User: The target is a bacterial four-helix bundle protein, and the binder is a nanobody.

Target: MEVRSYRDLMVWKKSMDLAAAVYRLTRQMPKQEEYRITSQMIRASTSVPANIAEGHGRGTRKDYANFVSIARGSLFELETFVLLVQHLKIAEDEQCVSILEQADEVSRMLTALRARLVPRT

Starting nanobody: EVQLVESGGGVVQPGGSLRLSCAASGFTIGGNTMYWYRQAAGIERELIARISVTGDLDYVDSVKGRFTISRDNSENTMYLQMNSLRAEDTGLYYCAKRDWKLFRFGEMIWGQGTLVTVSS

Where is the binding site?

Advisor: It is a helical surface where acidic residues, including Glu79, Glu94, Glu101, Asp104 and Glu105, lie alongside nonpolar Leu83, Val97 and Leu100 and basic Lys14 and Arg108. Numbering runs sequentially along each chain, without an antibody scheme. All structures and changes in binding here are computed, not measured.

User: The starting nanobody is the first working design. Its Thr33 in CDR1 hydrogen-bonds to target Glu101, and its Phe103 in CDR3 rests against target His87. What do T33W and F103E do together?

Advisor: Predicted affinity is far lower, and the mutant cannot be placed reliably on the target. Tryptophan may crowd a small polar site, or glutamate may suit this acidic surface poorly.

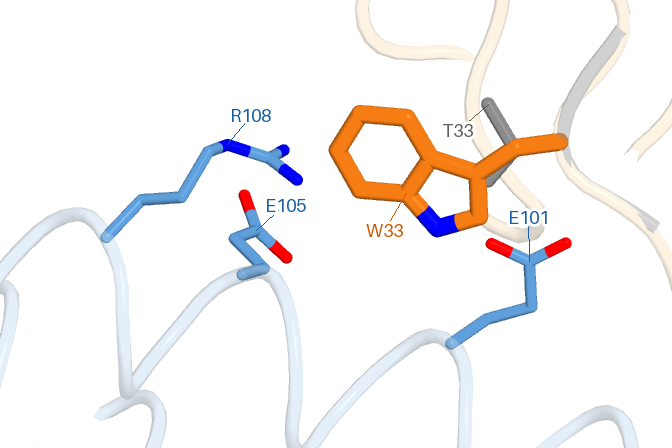
T33W overlaid on the working design's pose, with the old side chain gray, the new one orange, and target Glu101, Glu105 and Arg108 blue. In every panel, a dashed line is a polar contact in that particular model; some don't hold up in repeat predictions, and the text doesn't count them.

User: What about R98G with F103V? Binder Arg98 forms a salt bridge with target Asp104, close to target Arg108.

Advisor: The pair is computed to be strongly unfavorable, with no dependable binding geometry. Glycine cannot keep the salt bridge, a plausible cause, though losing the ring against target His87 could contribute.

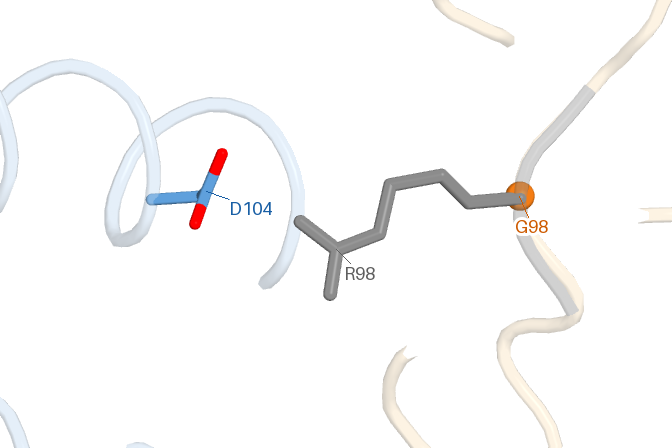
R98G beside target Asp104, overlaid on the working design's pose.

User: Binder Asn32 only grazes target Val97 and Glu101, as binder Lys101 does target Gln86 and Asp93. How do N32K and K101S fare?

Advisor: They are expected to reduce affinity sharply. No convincing complex emerges, and such light original contacts do not explain the loss.

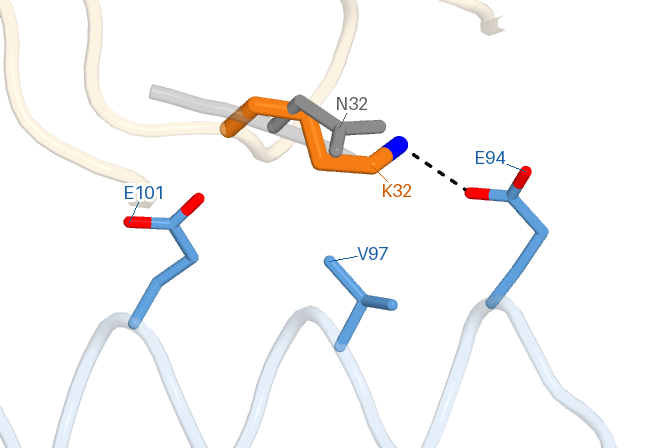
N32K near target Glu94, Val97 and Glu101.

User: And T28N alone? Binder Thr28, in CDR1, just reaches target Glu94.

Advisor: Predicted affinity is about the same. Asparagine gains a hydrogen bond to Glu94, perhaps worth little more than the bonds to water it replaces. The working design remains the starting sequence.

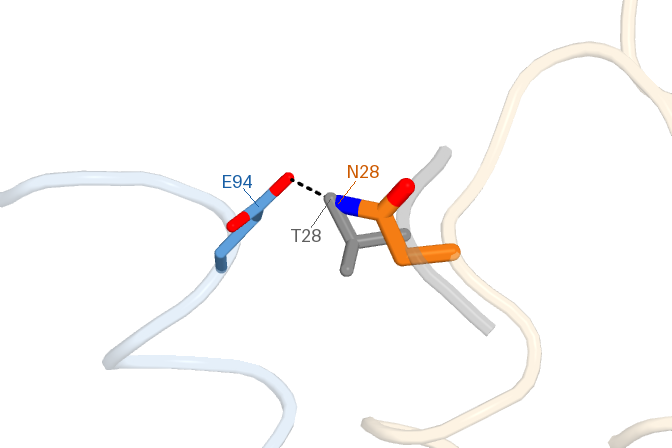
T28N beside target Glu94.

User: Take G31L with F105R. Binder Gly31 in CDR1 skims target Val97 and Ser98, while binder Phe105 in CDR3 lies against target Glu79 and Leu83.

Advisor: Predicted affinity is higher, and this mutant becomes the working design. Leu31 settles against target Glu94 and Ser98, while Arg105 gives up Leu83 but forms a salt bridge with Glu79. Binder Thr28 also gains a backbone hydrogen bond to Glu94. Added contact surface and complementary charge could both help, but their effects are not separated.

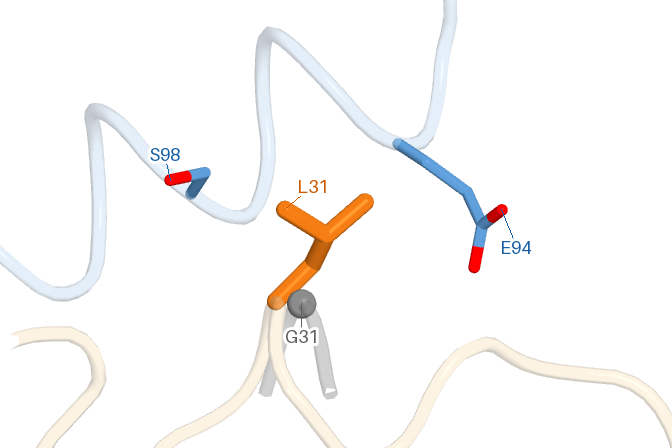
G31L with target Glu94 and Ser98.

User: From there, what happens with T28S and R98Y? These replace the residues that hydrogen-bond to target Glu94 and pair with target Asp104.

Advisor: The combination is computed to be highly unfavorable, leaving the nanobody's placement uncertain. Serine retains a hydroxyl, whereas tyrosine removes a positive charge, so R98Y seems the likelier cause.

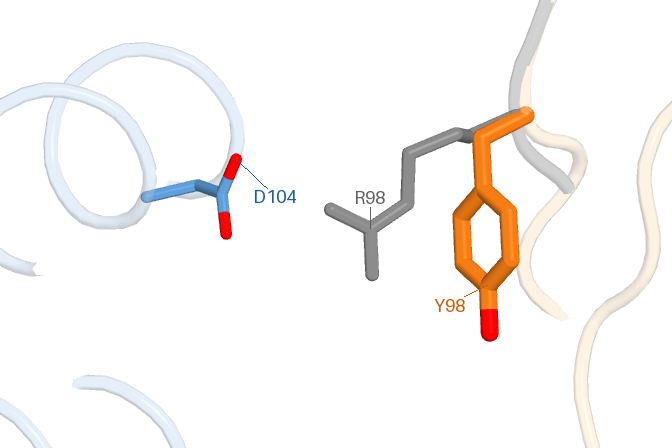
R98Y near target Asp104, superimposed on the working design's pose.

User: Suppose R98Y comes with D56T instead. Binder Asp56, in CDR2, has a salt bridge to target Lys14 but sits near the like charge of target Glu105.

Advisor: Predicted affinity is again much lower, without a trustworthy pose. Neither original salt bridge can form. The shared R98Y suggests that Asp104 needs a positive partner, although neither mutant isolates it.

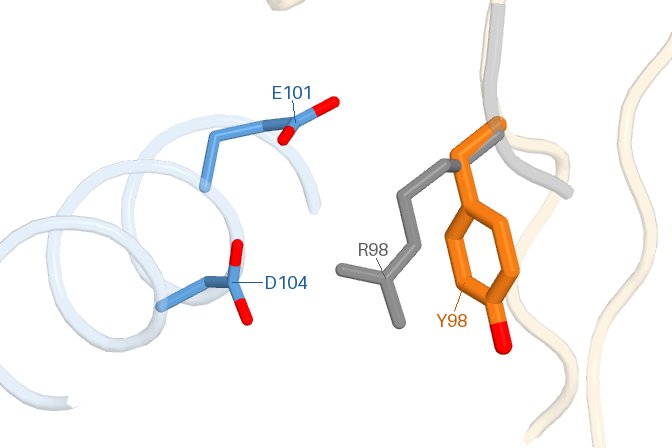
R98Y with target Glu101 and Asp104, laid onto the working design's pose.

User: How about N32R with D56S, changing the light contact with target Val97 and Glu101 along with the bridge to target Lys14?

Advisor: These substitutions are expected to reduce affinity. Arg32 presses against Val97 and Ser56 hydrogen-bonds to Lys14. Binder Ser52 also gains a hydrogen bond to target Glu105, and binder Val53 meets target Gln102. These additions apparently fail to offset the cost of replacing Asn32, the salt bridge, or both.

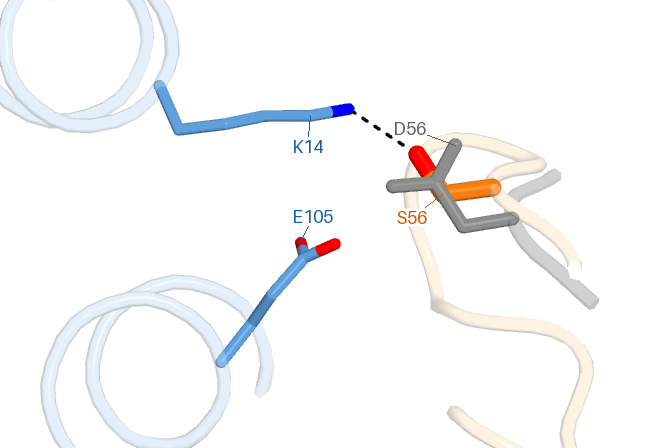
D56S with target Lys14 and Glu105.

User: What if D56Y replaces that same partner of Lys14, while T33S alters the residue bonded to target Glu101?

Advisor: Predicted affinity is essentially unchanged, so neither is kept. Ser33 preserves the hydrogen bonding, while Tyr56 loses the bridge and only brushes target Glu105. Binder Val53 and Phe103 gain packing against target Gln102 and His87, respectively. A small hydroxyl side chain seems sufficient at 33, and the Lys14 bridge looks dispensable in this setting.

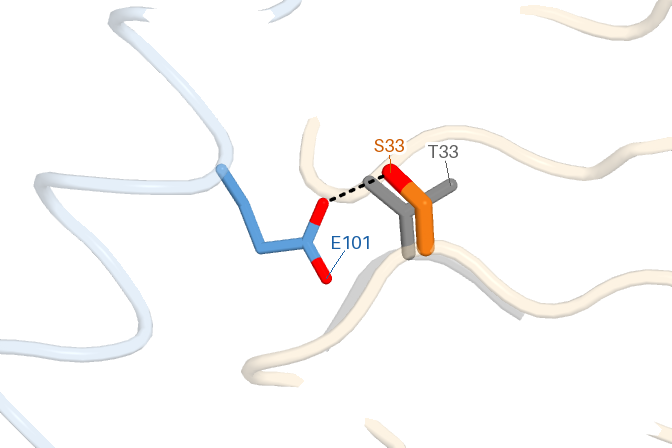
T33S beside target Glu101.

User: What does N32D do by itself, given the asparagine's faint contact with target Val97 and Glu101?

Advisor: It is computed to be very unfavorable, and no reliable pose results. Aspartate is nearly the same size, so repulsion from Glu101 is plausible. However, mutants with lysine or arginine here also lose ground, alongside other substitutions, so neutral asparagine may help shape the loop.

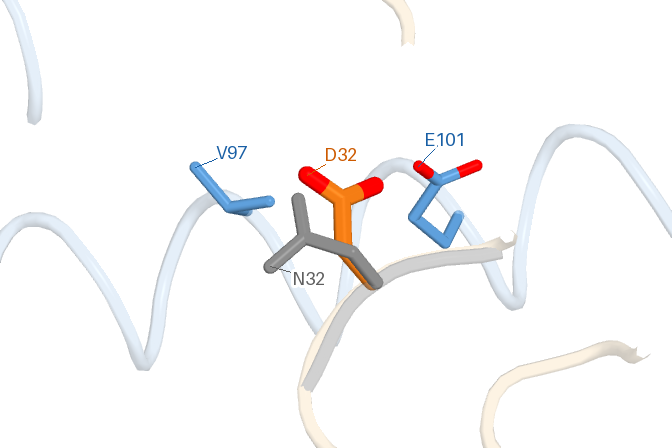
N32D near target Val97 and Glu101, overlaid on the working design's pose.

User: Consider L102I with R105M. Binder Leu102 in CDR3 nestles against target Leu83 and His87, and binder Arg105 pairs with target Glu79.

Advisor: The pair is computed to be roughly neutral and is not carried forward. Ile102 keeps the same partners, while Met105 trades the salt bridge for packing against both Glu79 and Leu83. Nonpolar contact may compensate for the lost charge pairing.

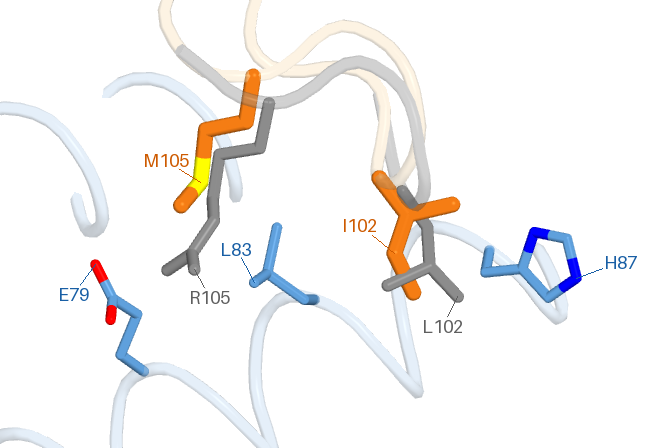
R105M and L102I with target Glu79, Leu83 and His87.

User: And F27G with S52D? Binder Phe27 in CDR1 has only slight contact with target Glu94, as does Ser52 in CDR2 with target Glu105.

Advisor: Predicted affinity is far lower, and the bound arrangement is unresolved. Removing the ring may undermine the shape of CDR1, while aspartate may be repelled by Glu105.

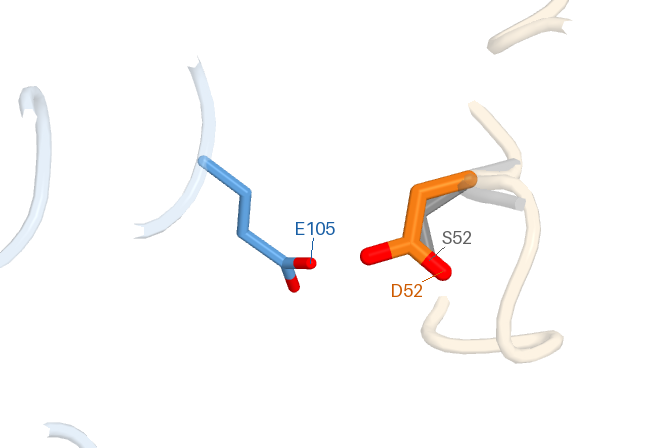
S52D beside target Glu105, superimposed on the working design's pose.

User: What about S52G alone, at that same marginal contact with target Glu105?

Advisor: It is expected to enhance affinity and joins the working design. Gly52 makes no persistent contact with the target, so direct contacts do not explain the gain. Extra room or backbone freedom may let CDR2 settle more comfortably.

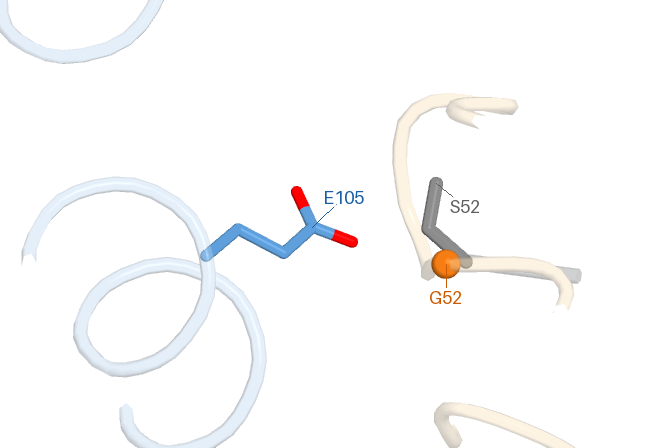
S52G near target Glu105.

User: How do L31Y and R98K compare with that? Binder Leu31 lies against target Glu94 and Ser98, and binder Arg98 still pairs with target Asp104.

Advisor: Together they are computed to be favorable, and both enter the working design. Tyr31 covers the same residues, and Lys98 retains the salt bridge despite lying near the positive target Arg108. The ring may offer a broader surface, or lysine may fit better, but neither can be credited alone.

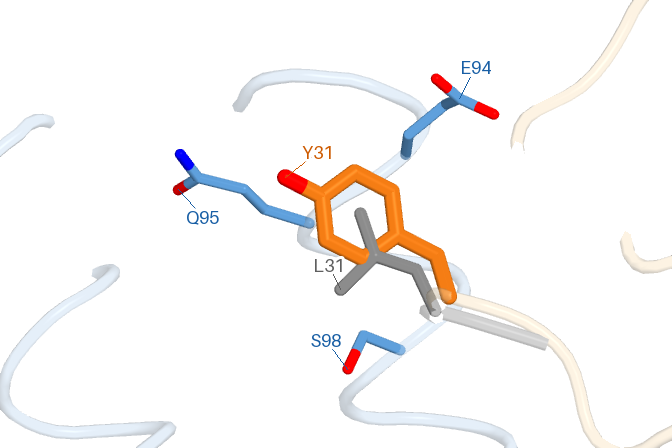
L31Y with target Glu94, Gln95 and Ser98.

User: What follows from Y31R with F103I? Binder Tyr31 covers target Glu94 and Ser98, while Phe103 now only grazes target His87.

Advisor: They are expected to reduce affinity greatly, and the mutant has no credible pose. Arginine might seem suited to Glu94, but packing may matter more there. Binder Phe103 could also support its own loop, since every mutant replacing it fares poorly, though always with a second substitution.

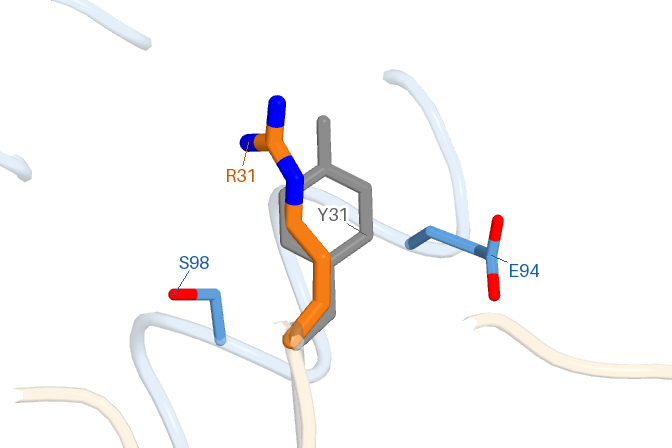
Y31R near target Glu94 and Ser98, laid onto the working design's pose.

User: And K98Y alone, replacing the lysine paired with target Asp104?

Advisor: Predicted affinity is much lower, with no well-defined complex. This isolates tyrosine at binder position 98. Since arginine and lysine are both accommodated, while the glycine and tyrosine mutants are not, positive charge is the likely requirement.

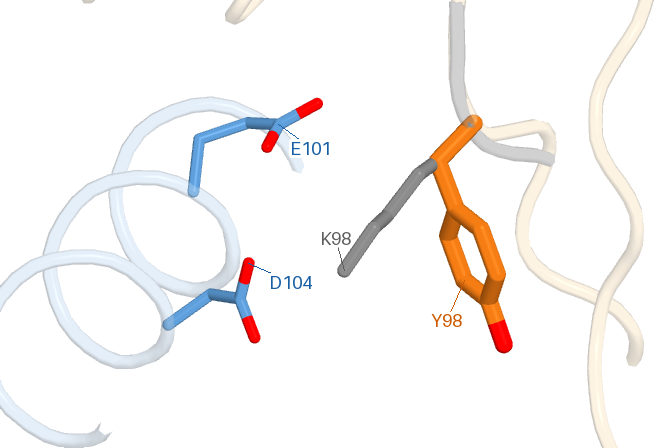
K98Y with target Glu101 and Asp104, overlaid on the working design's pose.

User: Which design ranks highest overall?

Advisor: It is the working design carrying G31Y, S52G, R98K and F105R relative to the start. Its predicted affinity is far higher than the starting nanobody's, and its interface is modelled with moderate confidence.

Final nanobody: EVQLVESGGGVVQPGGSLRLSCAASGFTIGYNTMYWYRQAAGIERELIARIGVTGDLDYVDSVKGRFTISRDNSENTMYLQMNSLRAEDTGLYYCAKKDWKLFRRGEMIWGQGTLVTVSS

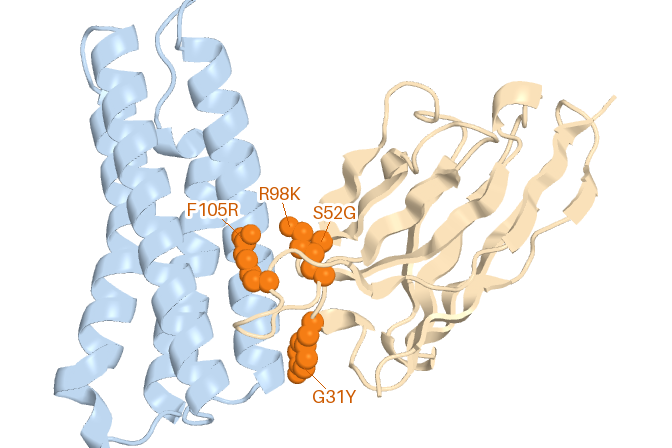
The final complex, with the target pale blue, the binder pale orange, and side chains that differ from the start as orange spheres.

User: What does this target want from a binder?

Advisor: In CDR3, the predictions favor lysine or arginine at 98, facing target Asp104. Binder Trp100, never varied, lies across target Val97, Leu100, Glu101 and Asp104. A branched nonpolar residue at binder position 102 suits target Leu83 and His87. At binder position 105, arginine pairs with target Glu79, though methionine does about as well alongside Ile102.

In CDR1, they favor a large packing residue such as tyrosine or leucine at 31, asparagine at 32, and a small hydroxyl side chain at 33 for target Glu101, with Thr28 bonding to target Glu94. In CDR2, glycine is preferred at 52, beside Val53 and Thr54, which both meet target Gln102.

The predictions argue most directly against tyrosine at binder position 98 and aspartate at 32. Paired substitutions also suggest avoiding bulk at 33, aspartate at 52, and removal of binder Phe27 or Phe103, however lightly those rings touch the target.